# An Antibody Fv Against a Plasmid Maintenance Killer Protein

An arginine on one helix of the target meets the starting antibody in two ways, pairing with an acidic side chain and lying against an aromatic ring. The target is the plasmid maintenance system killer protein from Pasteurellaceae. All structures and binding outcomes here are computed, not measured.

Target sequence: MIMHFACPDTKRFFNGERFVRFISCERLAIRKLQQLNAATSLEFLTKLPNNKLETTLYNHVSYYNLKINEQWSLLFLWDHNSPTDVKLVDMKEV

Starting Fv: VH: EVQLVQSGAEVKKPGSSVKVSCKASGGTFSDSAISWVRQAPGQGLEWMGGIDLFIEIINYAQKFQGRVTITADESTSTAYMELSSLRSEDTAVYYCARRIVDYYRRGDTFTSWGQGTLVTVSS VL: NFMLTQPHSVSESPGKTVTISCTRSSGSISSNDVYWYQQRPGSAPTTVIYRNDKRPSGVPDRFSGSIDSSSNSASLTISGLKTEDEADYYCQSSDGNNLIAVFGGGTKLTVL

The two are predicted to dock like this:
């Protein structure tokens, strides 16, 4: 289960609020967020169809990167068998 | 207008298997999470397992792990539950229940139930 | 992992209000959505409350759901009781990862 989010917009989006800037990735972003919330291990994520789990340097921290499409990624850390610091990030702005 | 129609009642012998179908109509089938729930005579509801077609996972209750198999056929909008190695204590009504993911905050999202399938296990 | 505890039975007169509790044994009741199902004798369950406090179309507004974090419980409240409300009522929630569904033991409502 997701322990906490890095930004209010990602938390609100996960809870069902629509955002104009997320419309182009909405279905796939929601799918990946729900997969992340269901994850009991990092291995769980890599076994799901079409998931590639990479690492990305973001604000000087090495995040796990679950790619959504060419523009959007789901960045997170992993602590106590749970996703932490979860954020939906526009990779064109990184 | 979401409806679930299950296959008919079955009488089975101990040691055999049963496969119950659950045909869904309404909404987008691939956005469904379908649970299988049984109810023995005079008892409460017991979750057996489910398939979430949106996040593409299948989970089973620990009690049924190894005996239950849940599948779905998207071309016919039908989910299936197969229970093997049947015993008399498996006599129950078997329900499917469907929840649809709402991407947009505007829809009613709730669990719809099938009519139930009586499975009787007797020698 | 956790249990949902409901009273075994409740009874009340027509026109009155009844509240059925659903207490979560471990973890927060607020972590996962709570659903309420009505089952009349000989019939399939039907949903009367989804996502804690929302009613499907066709469910009368005298049915309401609530969450109380301080008692770690959910409640189904039925006001203006009718004889047709006589049924079994089940609460349902999920584990923290939404992988496992958990049902309460059920509550038999008698309308006298």
């Amino acid at each position: 289960m997701i322990m906490h989010f890095a930004c209010p917009d990602t938390k609100r989006f996960f809870n069902g609020e629509r955002f104009v800037r997320f419309i182009s990735c909405e279905r796939l972003a929601i799918r990946k967020l729900q997969q992340l919330n269901a994850a009991t291990s990092l291995e769980f994520l890599t076994k799901l169809p079409n998931n590639k789990l990479e690492t990305t340097l973001y604000n000087h921290v090495s995040y796990y990167n679950l790619k959504i499409n060419e523009q959007w990624s789901l960045l997170f850390l992993w602590d106590h068998n749970s996703p932490t610091d979860v954020k939906l990030v526009d990779m064109k702005e990184v | 207008e979401v409806q679930l129609v299950q296959s008919g009642a079955e009488v089975k012998k101990p040691g055999s298997s049963v496969k119950v179908s659950c045909k869904a109509s309404g909404g987008t089938f691939s956005d469904s999470a379908i649970s299988w729930v049984r109810q023995a005579p005079g008892q409460g509801l017991e979750w057996m397992g489910g398939i979430d077609l949106f996040i593409e996972i299948i989970n089973y209750a620990q009690k049924f792990q190894g005996r239950v198999t849940i599948t779905a056929d998207e071309s016919t909008s039908t989910a299936y539950m197969e229970l093997s190695s049947l015993r008399s204590e498996d006599t129950a009504v078997y329900y499917c229940a469907r929840r649809i993911v709402d991407y947009y905050r505007r829809g009613d999202t709730f669990t719809s139930w099938g009519q139930g399938t009586l499975v009787t296990v007797s020698s | 992992n956790f249990m949902l505890t409901q009273p075994h039975s409740v009874s009340e007169s027509p026109g009155k209000t009844v509240t059925i509790s659903c207490t979560r044994s471990s973890g927060s009741i607020s972590s996962n959505d709570v659903y309420w199902y009505q089952q009349r004798p000989g019939s399939a369950p039907t949903t009367v409350i989804y996502r804690n406090d929302k009613r499907p179309s066709g469910v009368p507004d005298r049915f309401s759901g609530s969450i109380d974090s301080s008692s770690n419980s959910a409640s189904l409240t039925i006001s203006g009781l009718k004889t047709e409300d006589e049924a079994d009522y089940y609460c349902q929630s999920s584990d923290g990862n939404n992988l496992i569904a958990v049902f309460g033991g059920g509550t038999k409502l008698t309308v006298l």

Numbering is sequential along each chain and follows no antibody scheme. The arginine is target R27, and its partners are heavy-chain D31 and F54. Heavy-chain I55, E56 and I57 reach target Q34, P49 and F44 respectively, heavy-chain Y104 meets target R18 and E26, and light-chain N97 sits by target A38 and A39. Each mutant is compared with the parent, meaning the best design so far.

## Heavy-chain contacts along the target helices

The first replacement is heavy-chain I57->Q in CDR-H2, where the isoleucine rests against target F44. The modelled interaction gets weaker, and the parent stays. The mutant cannot be placed reliably on the target, but a polar amide is probably a poorer partner for that ring than a branched hydrocarbon.

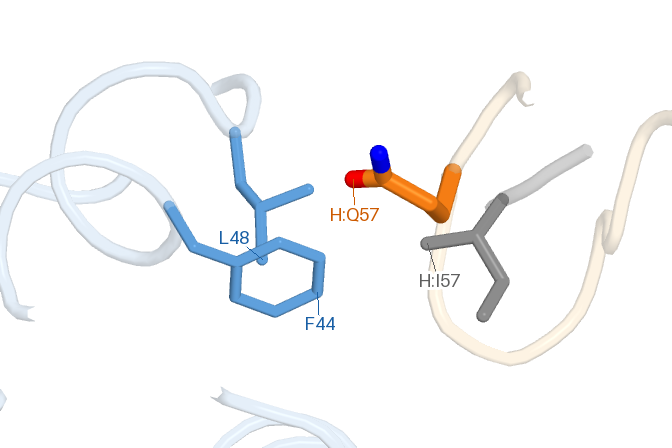
Heavy-chain I57->Q beside target F44 and L48, with the old side chain gray, the new one orange and target residues blue. Only one of the repeated predictions is pictured each time, with dashes for its possible hydrogen bonds; a bond that most other predictions lack is treated as absent in the text.

Heavy-chain S30->D/Y103->D changes a CDR-H1 serine that grazes target R27 and a CDR-H3 tyrosine that grazes target I30. The pair makes the modelled interaction much weaker and is dropped. No dependable pose emerges. Putting charge beside the nonpolar target I30 may be costly, though the two effects cannot be separated.

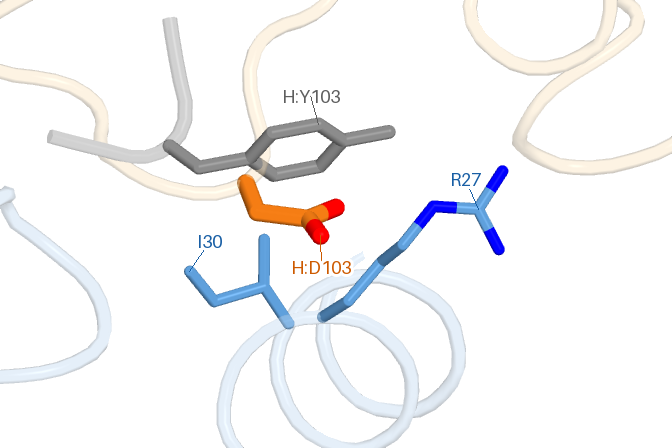
Heavy-chain Y103->D near target R27 and I30.

Heavy-chain F54->Y adds a hydroxyl to a CDR-H2 residue whose ring lies across target R27, I30 and R31, and which has a backbone hydrogen bond with R31. The modelled interaction becomes far weaker, so phenylalanine stays. The predicted complex is too uncertain to show why; in this parent, the hydroxyl may be hard to accommodate.

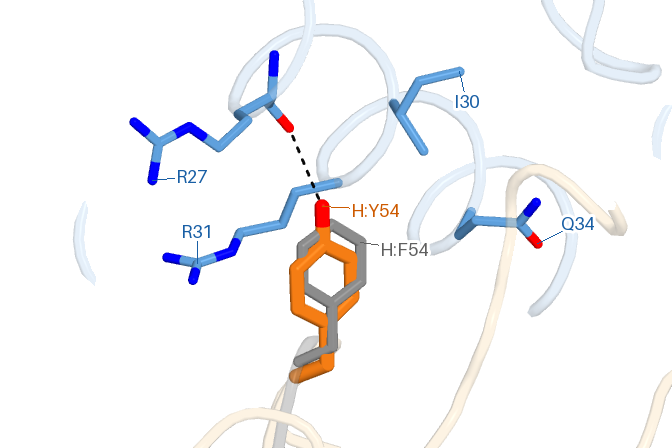
Heavy-chain F54->Y with target R27, I30, R31 and Q34.

## The CDR3 loops and the arginine patch

The next mutant combines heavy-chain Y104->F/light-chain G96->F. The CDR-H3 tyrosine touches target R18 and E26, while the CDR-L3 glycine has no lasting contact. Here the modelled interaction gets stronger, and both replacements enter the parent.

Heavy-chain F104 keeps the tyrosine's neighbours and adds target F13, G16 and I30. Without a hydroxyl to satisfy, the ring may settle further into this partly nonpolar patch. Light-chain F96 makes no consistent contact, but an indirect contribution cannot be excluded.

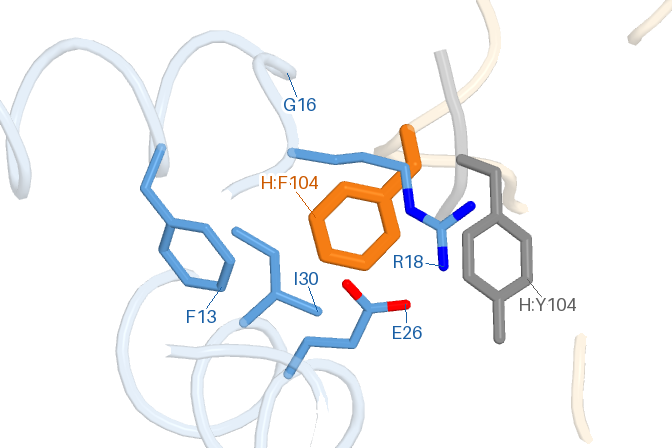
Heavy-chain Y104->F among target F13, G16, R18, E26 and I30.

In CDR-H1, heavy-chain D31->Q replaces the aspartate that forms a salt bridge with target R27. The result is a weaker modelled interaction, and aspartate is retained. Glutamine only brushes the arginine, and heavy-chain E56 loses its contact with target P49. The likely cost is the charge pair, which a neutral amide cannot reproduce.

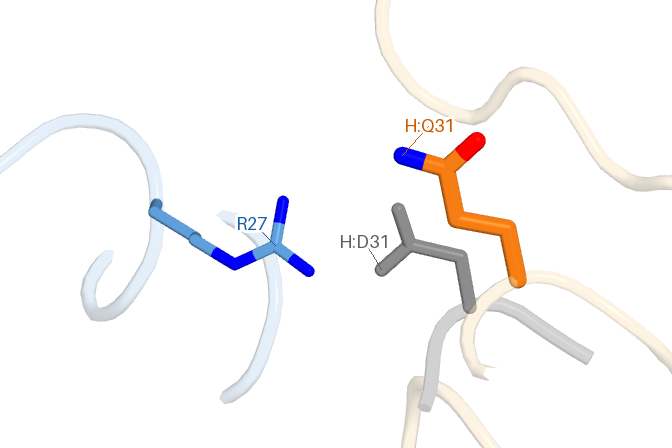
Heavy-chain D31->Q next to target R27.

Heavy-chain F54->R puts a long, basic side chain in place of the ring spanning target R27, I30 and R31. The modelled interaction weakens greatly, leaving the parent unchanged. There is no trustworthy pose to inspect, but repulsion from the target arginines and loss of ring packing are plausible causes.

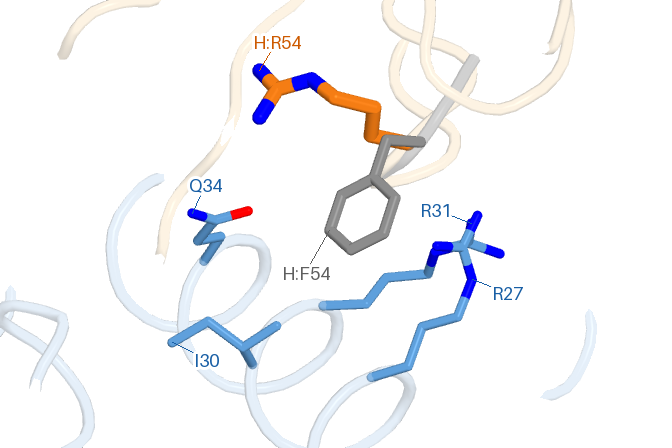
Heavy-chain F54->R with target R27, I30, R31 and Q34.

Heavy-chain F104->W/light-chain N97->I alters both CDR3 loops. The phenylalanine contacts target F13, G16, R18, E26 and I30, whereas the asparagine has no regular partner in this parent. A much weaker modelled interaction follows, and neither replacement is kept.

Tryptophan holds only target R18 and E26. Light-chain I97 meets target A38, and heavy-chain E56 gains packing and a salt bridge with target R31. The larger indole may not fit where the phenyl ring does, although the light-chain replacement could share the blame.

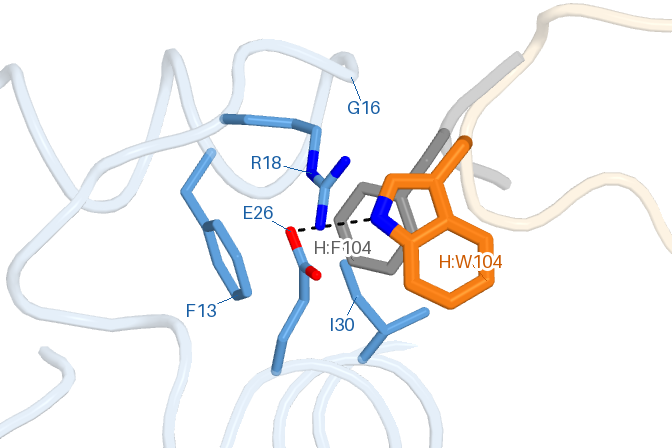
Heavy-chain F104->W among target F13, G16, R18, E26 and I30.

## CDR-H2 and the light-chain edge

Heavy-chain I57->F offers an aromatic ring where isoleucine touches target F44. The modelled interaction gets far weaker, so isoleucine remains. The mutant's placement is uncertain. Since glutamine also loses ground here, the position seems to need a compact aliphatic shape as well as nonpolar character.

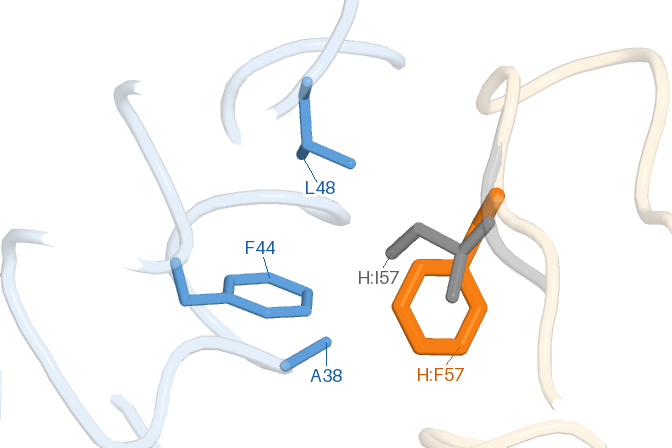
Heavy-chain I57->F near target A38, F44 and L48.

Heavy-chain D52->N neutralizes a CDR-H2 residue that has no persistent contact with the target. The modelled interaction becomes much stronger, and this mutant is the new parent. Asparagine has no persistent contact either, so direct contacts do not explain the gain. Removing a charge while keeping nearly the same shape might favor a useful conformation of the loop carrying heavy-chain F54 and I57.

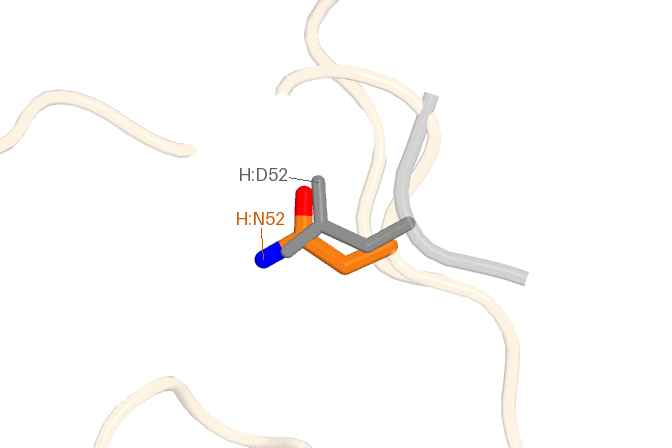
Heavy-chain D52->N, with no target residue near enough to draw.

In heavy-chain F54->Q/light-chain N97->Y, the old ring covers target R27, I30 and R31, and the old asparagine skims target Q34, N37 and A38. Together the replacements weaken the modelled interaction sharply, and both are discarded. The complex has no reliable geometry. Loss of the heavy-chain ring is a reasonable suspect, but this pair alone cannot establish that.

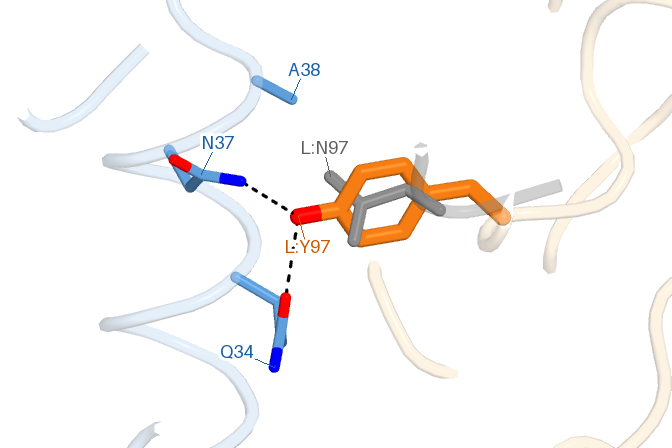
Light-chain N97->Y beside target Q34, N37 and A38.

Heavy-chain F54->E brings an acid to the ring's position against target R27, I30 and R31. The modelled interaction is far weaker, and the parent stands. Glutamate makes only glancing contact with the arginines, forms no salt bridge and leaves I30 behind. Opposite charge apparently cannot substitute for packing here: arginine also offers a hydrocarbon stem and a flat head, both of which suit a ring.

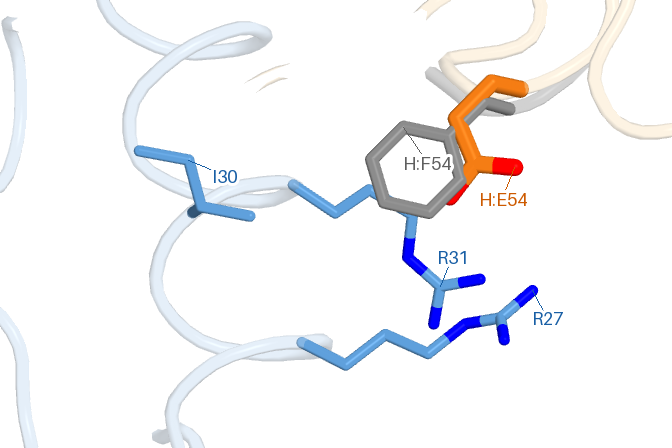
Heavy-chain F54->E with target R27, I30 and R31.

## Aromatic positions in CDR-H3 and CDR-H2

Near the end of CDR-H3, heavy-chain F110->Q replaces a ring with no sustained target contact. This strengthens the modelled interaction, and the replacement is carried forward. Glutamine does not steadily engage the target either, leaving the gain unexplained by contacts. An effect on how the loop is supported is one possibility.

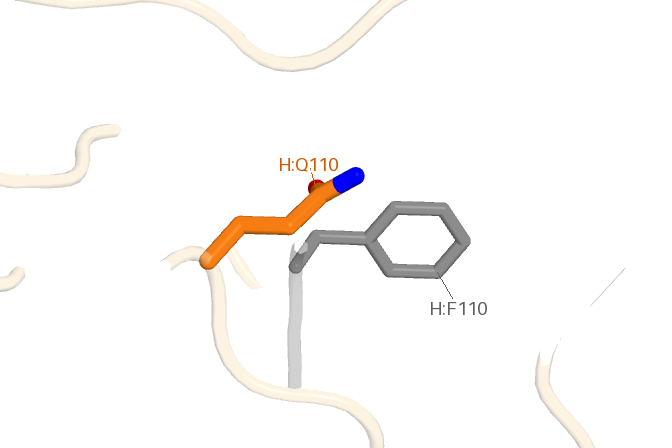
Heavy-chain F110->Q, with no target residue within drawing range.

Heavy-chain F54->Y is now made in this parent, where the ring still lies over target R27, I30 and R31. The modelled interaction is essentially unchanged, and the parent keeps phenylalanine.

Tyrosine rests on target R27 and I30 and preserves the backbone hydrogen bond with R31. Heavy-chain S30 gains hydrogen bonding to target R27 and heavy-chain I55 reaches target R31, while heavy-chain I57 loses target L48. These shifts may roughly cancel. The same replacement is very costly in the starting design, so its effect appears to depend on the surrounding sequence.

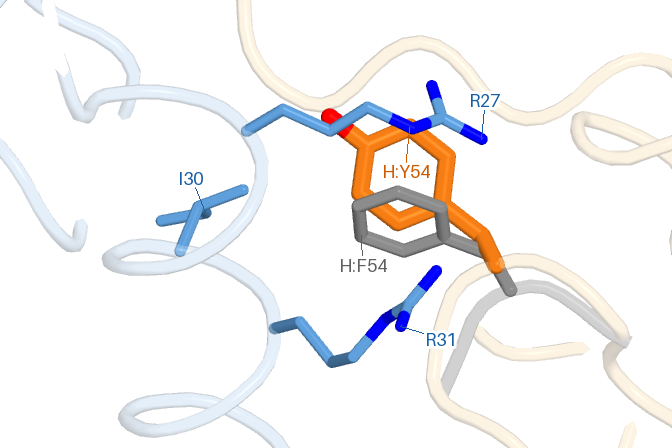
Heavy-chain F54->Y against target R27, I30 and R31.

Heavy-chain F54->N substitutes a small amide for the ring on target R27, I30 and R31. The modelled interaction gets much weaker, and the mutant is set aside. The backbone hydrogen bond survives, but the position's packing disappears. Heavy-chain I55 picks up target R31, and heavy-chain I57 parts from target L48. Asparagine is probably too short and polar to cover this surface.

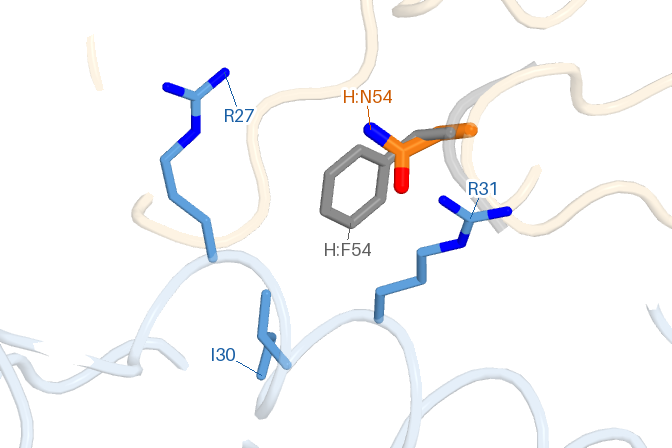
Heavy-chain F54->N near target R27, I30 and R31.

Heavy-chain F104->P places proline where the ring meets target F13, G16, R18, E26 and I30. A far weaker modelled interaction results, so the parent is kept. Proline touches target F14, N15, G16 and I30. Heavy-chain Y103 loses target I30, and light-chain N97 loses a hydrogen bond to target Q34.

A new hydrogen bond from heavy-chain S30 to target R27 and a salt bridge from heavy-chain E56 to target R31 do not compensate. Proline lacks the phenyl ring's reach and restricts the backbone, which likely shifts the loop on the target.

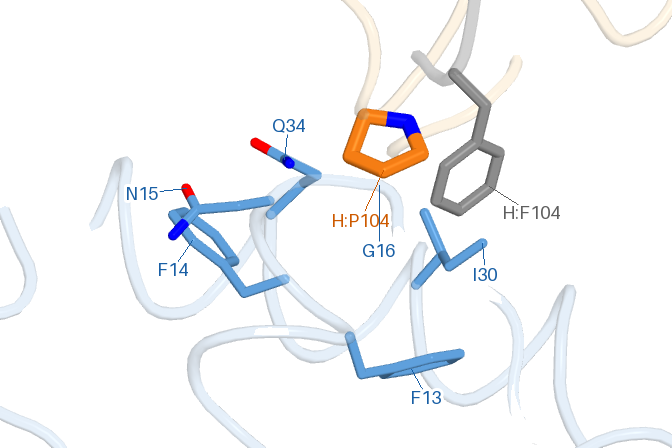
Heavy-chain F104->P, with the old binder overlaid on the new pose, near target F13, F14, N15, G16, I30 and Q34.

Heavy-chain F54->Q, this time alone, exchanges the ring on target R27, I30 and R31 for a flexible amide. The modelled interaction weakens greatly, and phenylalanine stays. Glutamine retains only the backbone hydrogen bond with target R31, although that arginine gains packing from heavy-chain I55 and a salt bridge from heavy-chain E56. Losing the ring thus seems sufficient for a large penalty, without any accompanying light-chain replacement.

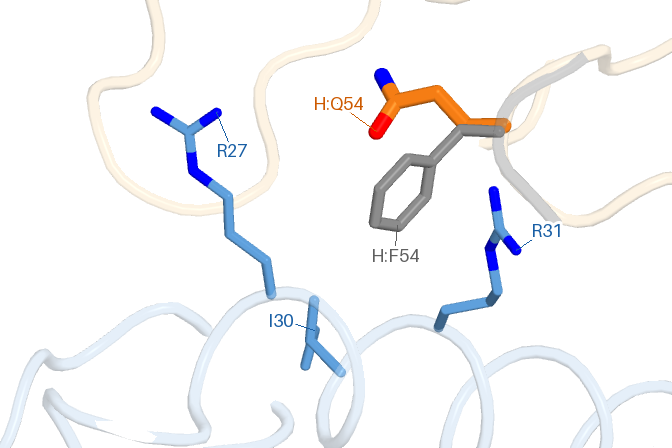
Heavy-chain F54->Q beside target R27, I30 and R31.

## The whole interface

The best design carries heavy-chain D52->N/Y104->F/F110->Q and light-chain G96->F. Its modelled interaction is much stronger than that of the starting Fv, and its interface is predicted with confidence.

Final Fv: VH: EVQLVQSGAEVKKPGSSVKVSCKASGGTFSDSAISWVRQAPGQGLEWMGGINLFIEIINYAQKFQGRVTITADESTSTAYMELSSLRSEDTAVYYCARRIVDYFRRGDTQTSWGQGTLVTVSS VL: NFMLTQPHSVSESPGKTVTISCTRSSGSISSNDVYWYQQRPGSAPTTVIYRNDKRPSGVPDRFSGSIDSSSNSASLTISGLKTEDEADYYCQSSDFNNLIAVFGGGTKLTVL

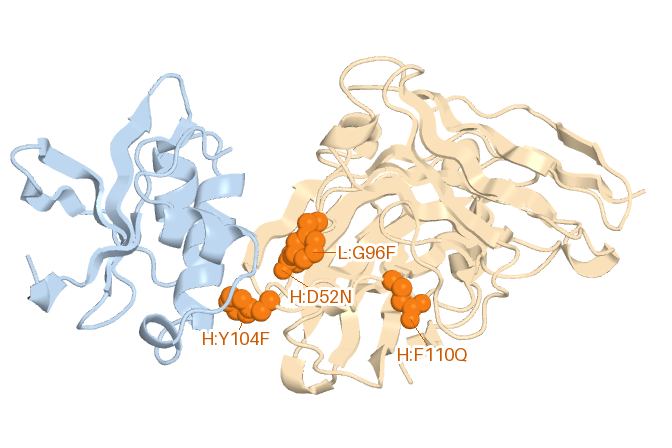
The final complex, with the target pale blue, the binder pale orange and side chains that differ from the start shown as orange spheres.

The predictions favor two phenyl rings that share target I30: heavy-chain F54 across target R27 and R31, and heavy-chain F104 against target F13, G16, R18 and E26. They also favor an acid at heavy-chain 31 for target R27, and a compact aliphatic residue at heavy-chain 57 for target Q35, F44 and L48. Heavy-chain I55 and Y103 and light-chain N97 gather around target Q34, and heavy-chain E56 touches target P49, though none of these is tested alone. Away from direct contact, neutral amides are preferred at heavy-chain 52 and 110.

On the heavy chain, the predictions argue against charged or amide side chains at 54, where even tyrosine is tolerated in only one of two backgrounds. They also disfavor glutamine at 31, glutamine or phenylalanine at 57, and proline, and possibly tryptophan, at 104.